The binder covers a helical surface of a bacterial rubrerythrin diiron-binding domain-containing protein, where hydrophobic side chains lie among charged ones. It is an 87-residue minibinder and meets this surface mainly with its third and fourth helices.

Target sequence: MPTVFTAREIAESAVEKEMKRRDFYANVTKLSTDPEMAKLFEFLTAEEDRHVATFKKLRDQVPVEEVRPEEYDADMQAYMDSVVEERLYSKIDSKDFVQNAIEAKDVFRLAIALEKDAILFFWEFLPYVNDKDKKLVRTLIDEEKGHIRLLWKMKQELGQ

Starting binder sequence: GKERREARRKAFRAVRDVILDLVNPFLSPEDIEELKRLFKKLEKAKEPGDMREVAKEIVEVLDPIDDPDIQDEALDLVGEMLEILLQ

Here is the predicted structure of the unmutated complex.
Amino acid sequence: MPTVFTAREIAESAVEKEMKRRDFYANVTKLSTDPEMAKLFEFLTAEEDRHVATFKKLRDQVPVEEVRPEEYDADMQAYMDSVVEERLYSKIDSKDFVQNAIEAKDVFRLAIALEKDAILFFWEFLPYVNDKDKKLVRTLIDEEKGHIRLLWKMKQELGQ
Amino acid sequence: GKERREARRKAFRAVRDVILDLVNPFLSPEDIEELKRLFKKLEKAKEPGDMREVAKEIVEVLDPIDDPDIQDEALDLVGEMLEILLQ
């Protein structure tokens, strides 16, 4: 990865990650045969859809910055790190992957891991957010923590 | 400068100690030693991306703790460590 992403690149990555997580939850909603599980993931899908809209707005407020020549090696590193992180995210929007996760009783573990990844990414994003919008990002962190509690509770209820 | 770096290091280590006290009853001695190693690695990380990757490793050591209140508090404290380092 570049040792430093531009603020705009970080915001665009946040949008992409939110969209992939939303699609994962939407697929769980469609493929689950448990009605309470489907209801939970339908709610989570709507919540992530809202987060996508929020991050697009934040992205559009971040100034576009030019990459300086001395950061060329950093751009190569950013590409390599994005490839590594994209491996999990590139699969979670696949219906086959989601069906396999449901059958393996692994959906809640994956969902909780994805929510935790999002929270850590939001903490990393905070220094690049305008002071007036930092409270909004902290609210999103609190919402994702709420999602983890809901997921954990249903995981226990279903014995998964 | 030097005084700011020292204050930041002290704040990081205070949060580290709170996390260790919080999770000690739930983890094996081996997991506690791994956490200590990861906190040293996090403190030495120079780049935001490296910091996030180490924070993910820390959260993974904590994942087996089957207590949502502990998980919630630990995640907040890890986030606070990141915020301290990114200042």

The target's I119, L120, W123 and W152 offer nonpolar surface, bordered by the basic K116, R138, K145 and R149 and the acidic D117 and E124. All structures and binding effects here are computed, not measured, and may be mistaken. Each step alters the baseline, meaning the best design so far.

## Step 1: D76Q

Q: Does D76Q, in helix 4, reduce how well the binder holds the target?

A: No, the predicted hold becomes firmer. The aspartate lies against the target's K145 and forms a salt bridge with it, while glutamine makes a hydrogen bond instead. The binder's D72 also stops resting on that lysine. A longer, neutral side chain may meet K145 more comfortably. D76Q enters the baseline.

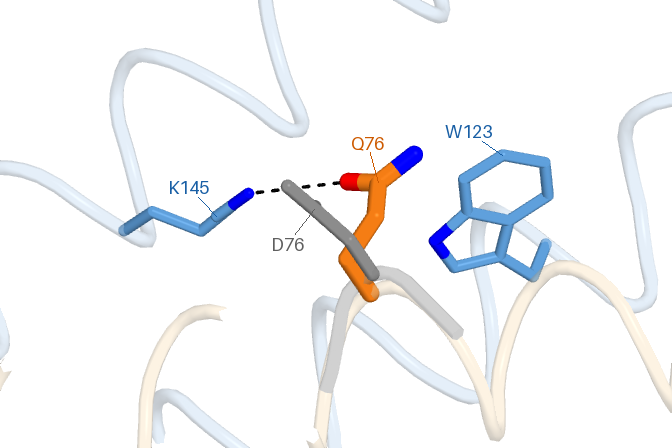
D76Q beside the target's W123 and K145, with the old side chain gray, the new one orange and target residues blue. The close-ups each come from a single predicted structure, whose polar contacts are dashed; only those that persist from model to model count as bonds in the text.

## Step 2: D63W

Q: Does D63W, in helix 3, bring stronger binding than the baseline's?

A: No, predicted binding weakens sharply. D63 pairs its charge with the target's K116, and with tryptophan there the binder has no reliable placement. Both the lost charge and the added bulk could contribute. D63 stays.

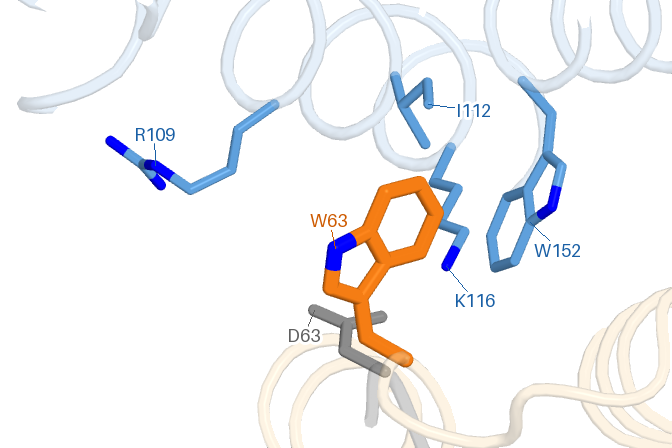
D63W, overlaid on the earlier design's pose, near the target's R109, I112, K116 and W152.

## Step 3: Q71M

Q: Does binding survive Q71M, in helix 4, intact?

A: No, it is predicted to weaken. Glutamine hydrogen-bonds to the target's K116, which methionine only grazes. The binder's D72 regains contact with K145, but its L75 loses the target's I119 and L120. Similar length apparently cannot make up for the missing amide, and Q71 is retained.

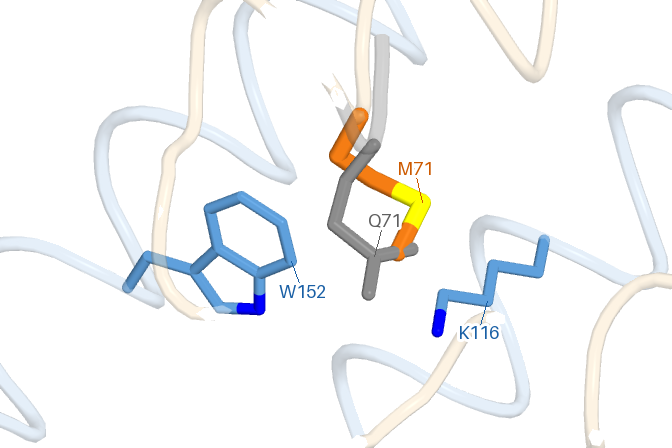
Q71M with the target's K116 and W152.

## Step 4: P68T and D69A

Q: How does the variant with P68T and D69A, early in helix 4, compare with the baseline in affinity?

A: Its predicted affinity falls far short. In the baseline, P68 rests on the target's W152 and D69 forms a salt bridge with R149. The variant's position on the target is too uncertain to read new contacts. Neither change can be blamed alone, and both are dropped.

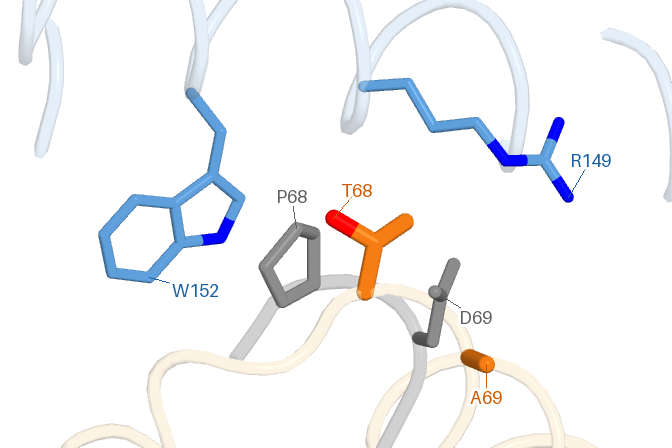
P68T and D69A with the target's R149 and W152.

## Step 5: P68V

Q: Does P68V loosen the binder's hold?

A: No, the modelled hold becomes much firmer. Proline contacts the target's W152, whereas valine contacts both W152 and R149. Farther along the helix, the binder's L82 gains contact with W123. Valine's two methyl groups plausibly suit the indole ring and the arginine's hydrocarbon stem. Threonine has a similar shape, so its polar hydroxyl, the accompanying D69A, or both may explain step 4. P68V is carried forward.

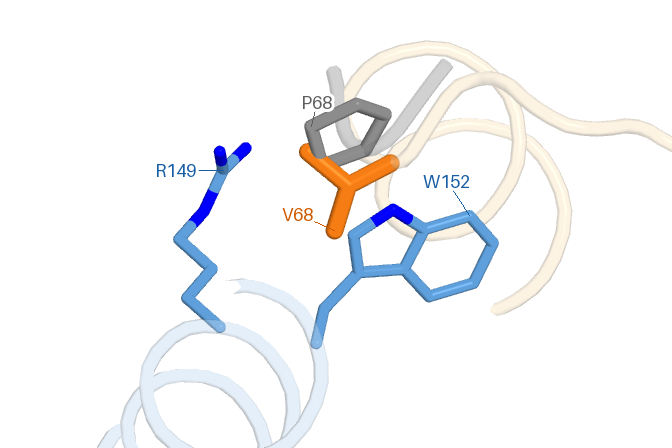
P68V with the target's R149 and W152.

## Step 6: Q71D

Q: Does Q71D lead to stronger binding?

A: No, computed binding weakens. In this baseline, Q71 both hydrogen-bonds to the target's K116 and lies against W152. Aspartate forms a salt bridge with K116 but gives up W152. The binder's D63 loses its own bridge to K116, and its L82 loses contact with L120. The two aspartates may be competing for one lysine. Glutamine stays.

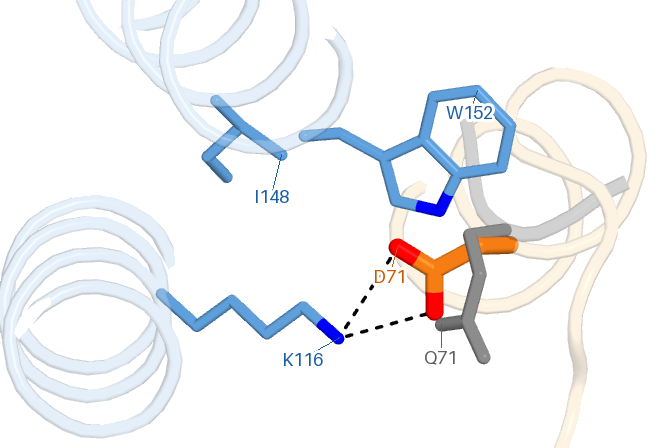
Q71D with the target's K116, I148 and W152.

## Step 7: E47W

Q: Does binding come through E47W, in the loop before helix 3, intact?

A: Yes, predicted binding is about the same. Glutamate brushes the target's P2, T3 and V4, and tryptophan settles against M1 and P2. Contact with a chain end, which is often mobile, seems to be worth little. The change is not adopted.

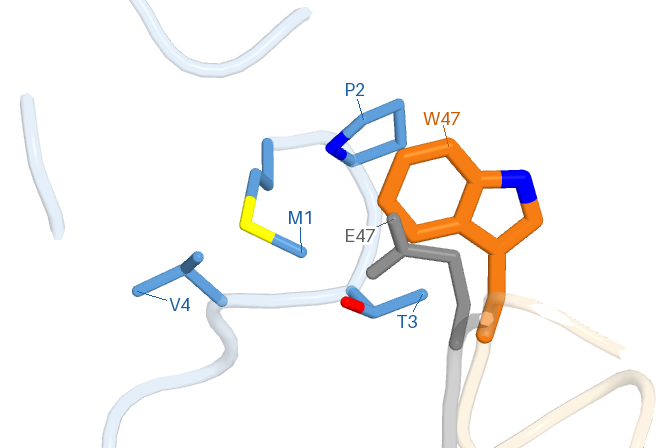
E47W with the target's M1, P2, T3 and V4.

## Step 8: A55G

Q: Where does A55G, in helix 3, stand against the baseline in affinity?

A: It is predicted to fall far below. Both alanine and glycine make only faint contact with the target's L120, so the contacts do not explain the loss. Glycine may destabilize the helix or leave a gap where the methyl group sits. A55 remains.

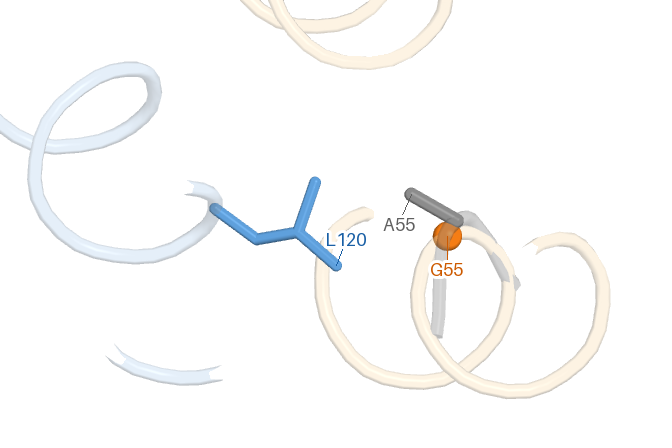
A55G with the target's L120.

## Step 9: Q71Y

Q: Does Q71Y reduce the binder's grip?

A: Yes, the predicted grip is greatly reduced. Glutamine engages the target's K116 and W152, but the tyrosine variant cannot be placed with confidence. The ring may be too large for this spot. Together with methionine and aspartate, it suggests that both glutamine's size and its neutral amide matter. The baseline stands.

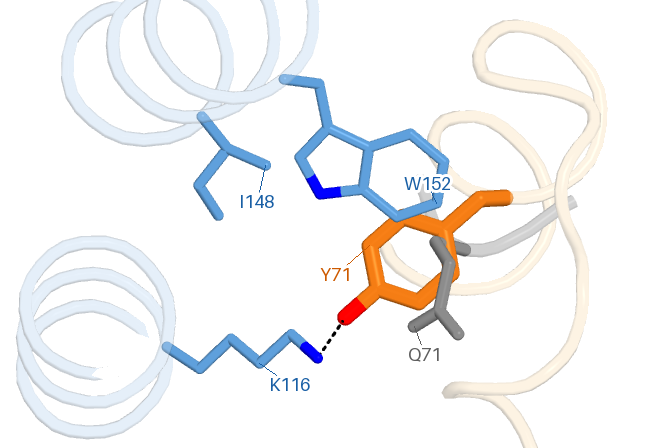
Q71Y with the target's K116, I148 and W152.

## Step 10: G79Y

Q: Does G79Y, in helix 4, strengthen binding?

A: No, modelled binding is far weaker. Glycine only skims the target's W123, while tyrosine presses on I119, L120 and K145, and the binder shifts. Its D72 gains contact with W152 and its L86 with W123, but its R52 loses salt bridges to the target's E86 and D117, and its K56 loses one to D117. The ring probably wedges the binder out of position, at a cost the new contacts cannot repay. G79 is kept.

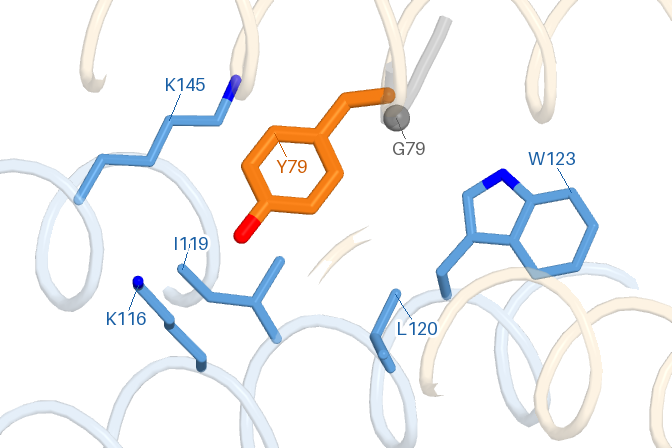
G79Y with the target's K116, I119, L120, W123 and K145.

## Step 11: L75E

Q: Is binding preserved through L75E, in helix 4?

A: No, it is predicted to weaken greatly. Leucine nestles against the target's K116, I119 and L120, and the glutamate variant yields no dependable arrangement of the two proteins. Burying a charge on this largely nonpolar patch is probably costly, even beside a lysine. L75 stays.

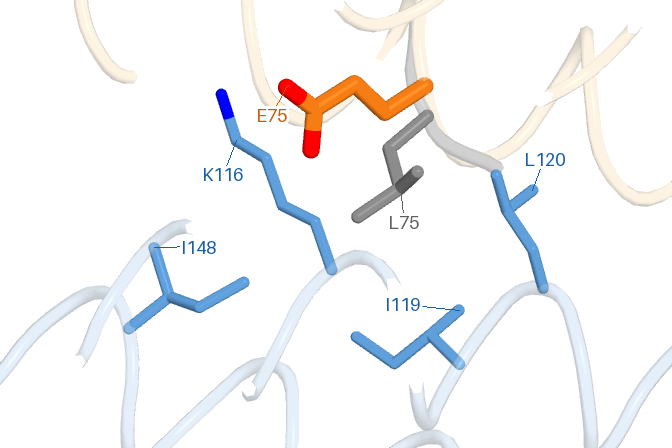
L75E, overlaid on the earlier design's pose, with the target's K116, I119, L120 and I148.

## Step 12: V59I

Q: How does the affinity of V59I, in helix 3, compare with the baseline's?

A: It falls short in the prediction. Valine and isoleucine both lie against the target's K116, so the extra carbon finds no new partner, and the binder's L82 loses contact with W123. A small disturbance of the fit is possible, though the contacts leave the cause unclear. V59 is retained.

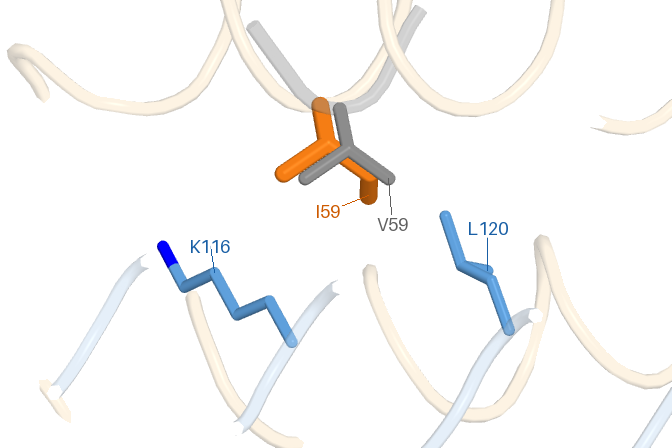
V59I with the target's K116 and L120.

## Step 13: E53A

Q: Does E53A, in helix 3, weaken the hold?

A: No, the computed hold is essentially unaffected. Glutamate sits near the like charge of the target's E86, and alanine makes no consistent contact. Any repulsion is presumably mild, perhaps screened by water. The baseline keeps E53.

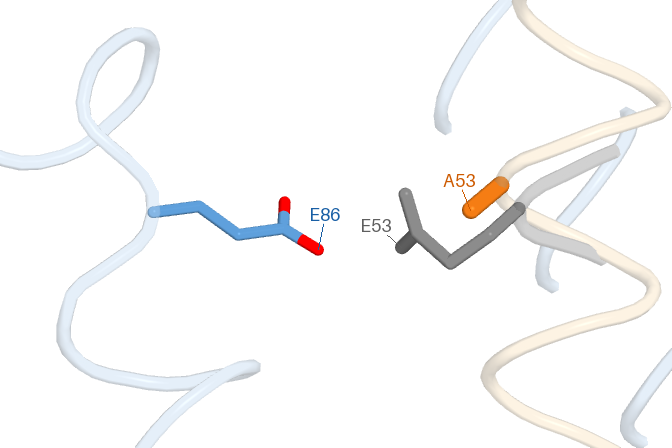
E53A with the target's E86.

## Step 14: Q76W

Q: Does Q76W bring tighter binding?

A: No, binding is expected to be much weaker. Glutamine's hydrogen bond to the target's K145 gives way to glancing contact with D142 and K145, and the binder's L82 loses L120. Aspartate and glutamine both offer the lysine an oxygen, which the bulky tryptophan side chain lacks, and that may explain the loss. Q76 stays.

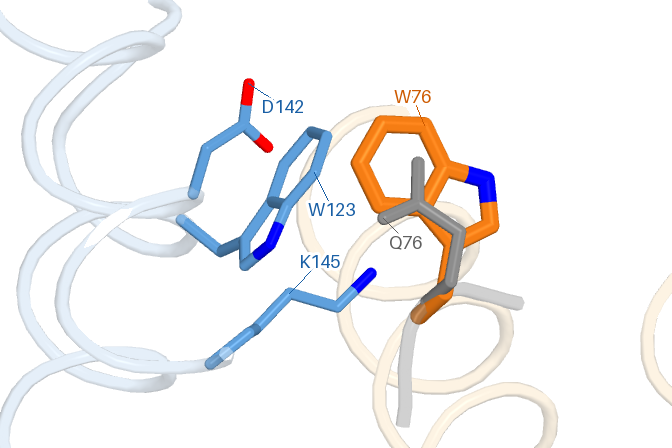
Q76W with the target's W123, D142 and K145.

## Step 15: E47I

Q: Does binding withstand E47I?

A: Yes, it is predicted to remain about level. Glutamate's light touch on the target's P2, T3 and V4 disappears, and isoleucine finds no lasting partner. As with tryptophan, this loop position seems to contribute little. E47 remains.

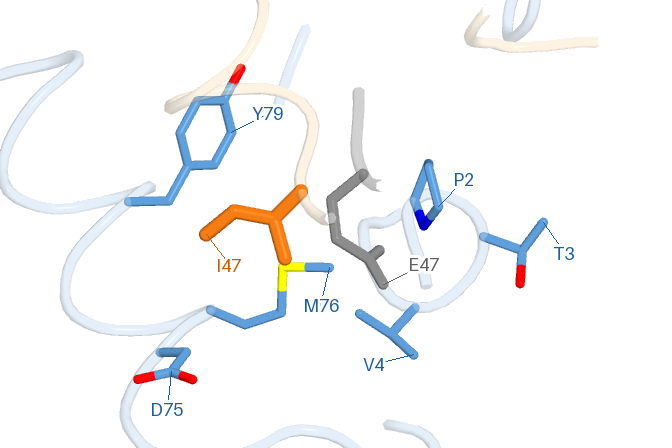
E47I with the target's P2, T3, V4, D75, M76 and Y79.

## Step 16: D72V and E83N

Q: How does the variant with D72V and E83N, both in helix 4, compare in affinity?

A: It outperforms the baseline in the prediction. D72 forms salt bridges with the target's K145 and R149, whereas valine lies along both side chains and also reaches I148. Asparagine keeps E83's contact with W123 but gives up the bridge to R138. The binder's R52 moves away from the like-charged K17 and loses its contacts with D117 and L120. Added nonpolar contact may outweigh the lost charge pairs, but neither change is tested alone. Both are carried forward.

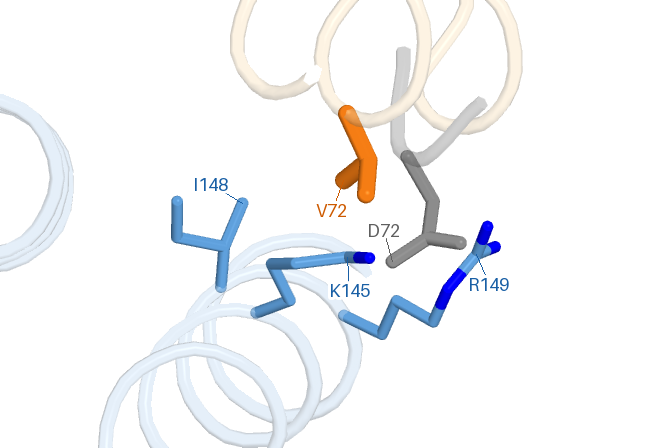
D72V with the target's K145, I148 and R149.

## What the target wants

The best design carries P68V, D72V, D76Q and E83N. It is predicted to bind far better than the start, and its interface is modelled with confidence.

Final binder sequence: GKERREARRKAFRAVRDVILDLVNPFLSPEDIEELKRLFKKLEKAKEPGDMREVAKEIVEVLDPIDDVDIQVEALQLVGEMLNILLQ

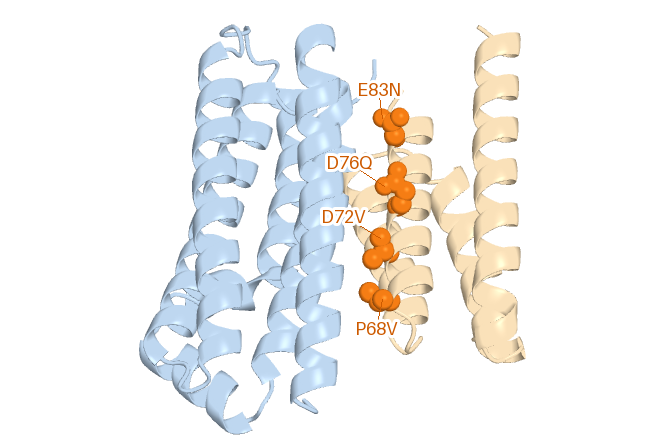
The final complex, with the target pale blue, the binder pale orange and side chains that differ from the start as orange spheres.

The predictions favor a helix 4 that lays modest nonpolar side chains along the target: valine at 68 against R149 and W152, and leucine at 75 against K116, I119 and L120. Valine at 72 and asparagine at 83 are supported only as a pair. The binder's V78 and L82 add contact with L120, its E80 and N83 with W123, and its L86 with E124 and P127.

They also favor glutamine at binder positions 71 and 76, hydrogen-bonding to K116 and K145 while lying against W152 and W123, respectively. Salt bridges remain from the binder's R52 to the target's E124, K56 to E86 and D117, D63 to K116, and D69 to R149. Yet a nearby basic residue does not always call for an acid, since glutamine outdoes aspartate at both 71 and 76.

The predictions argue against large aromatic rings at binder positions 63, 71, 76 and 79, a negative charge at 75, glycine at 55, isoleucine at 59 and methionine at 71. The changes tried at 47 and 53 make little difference.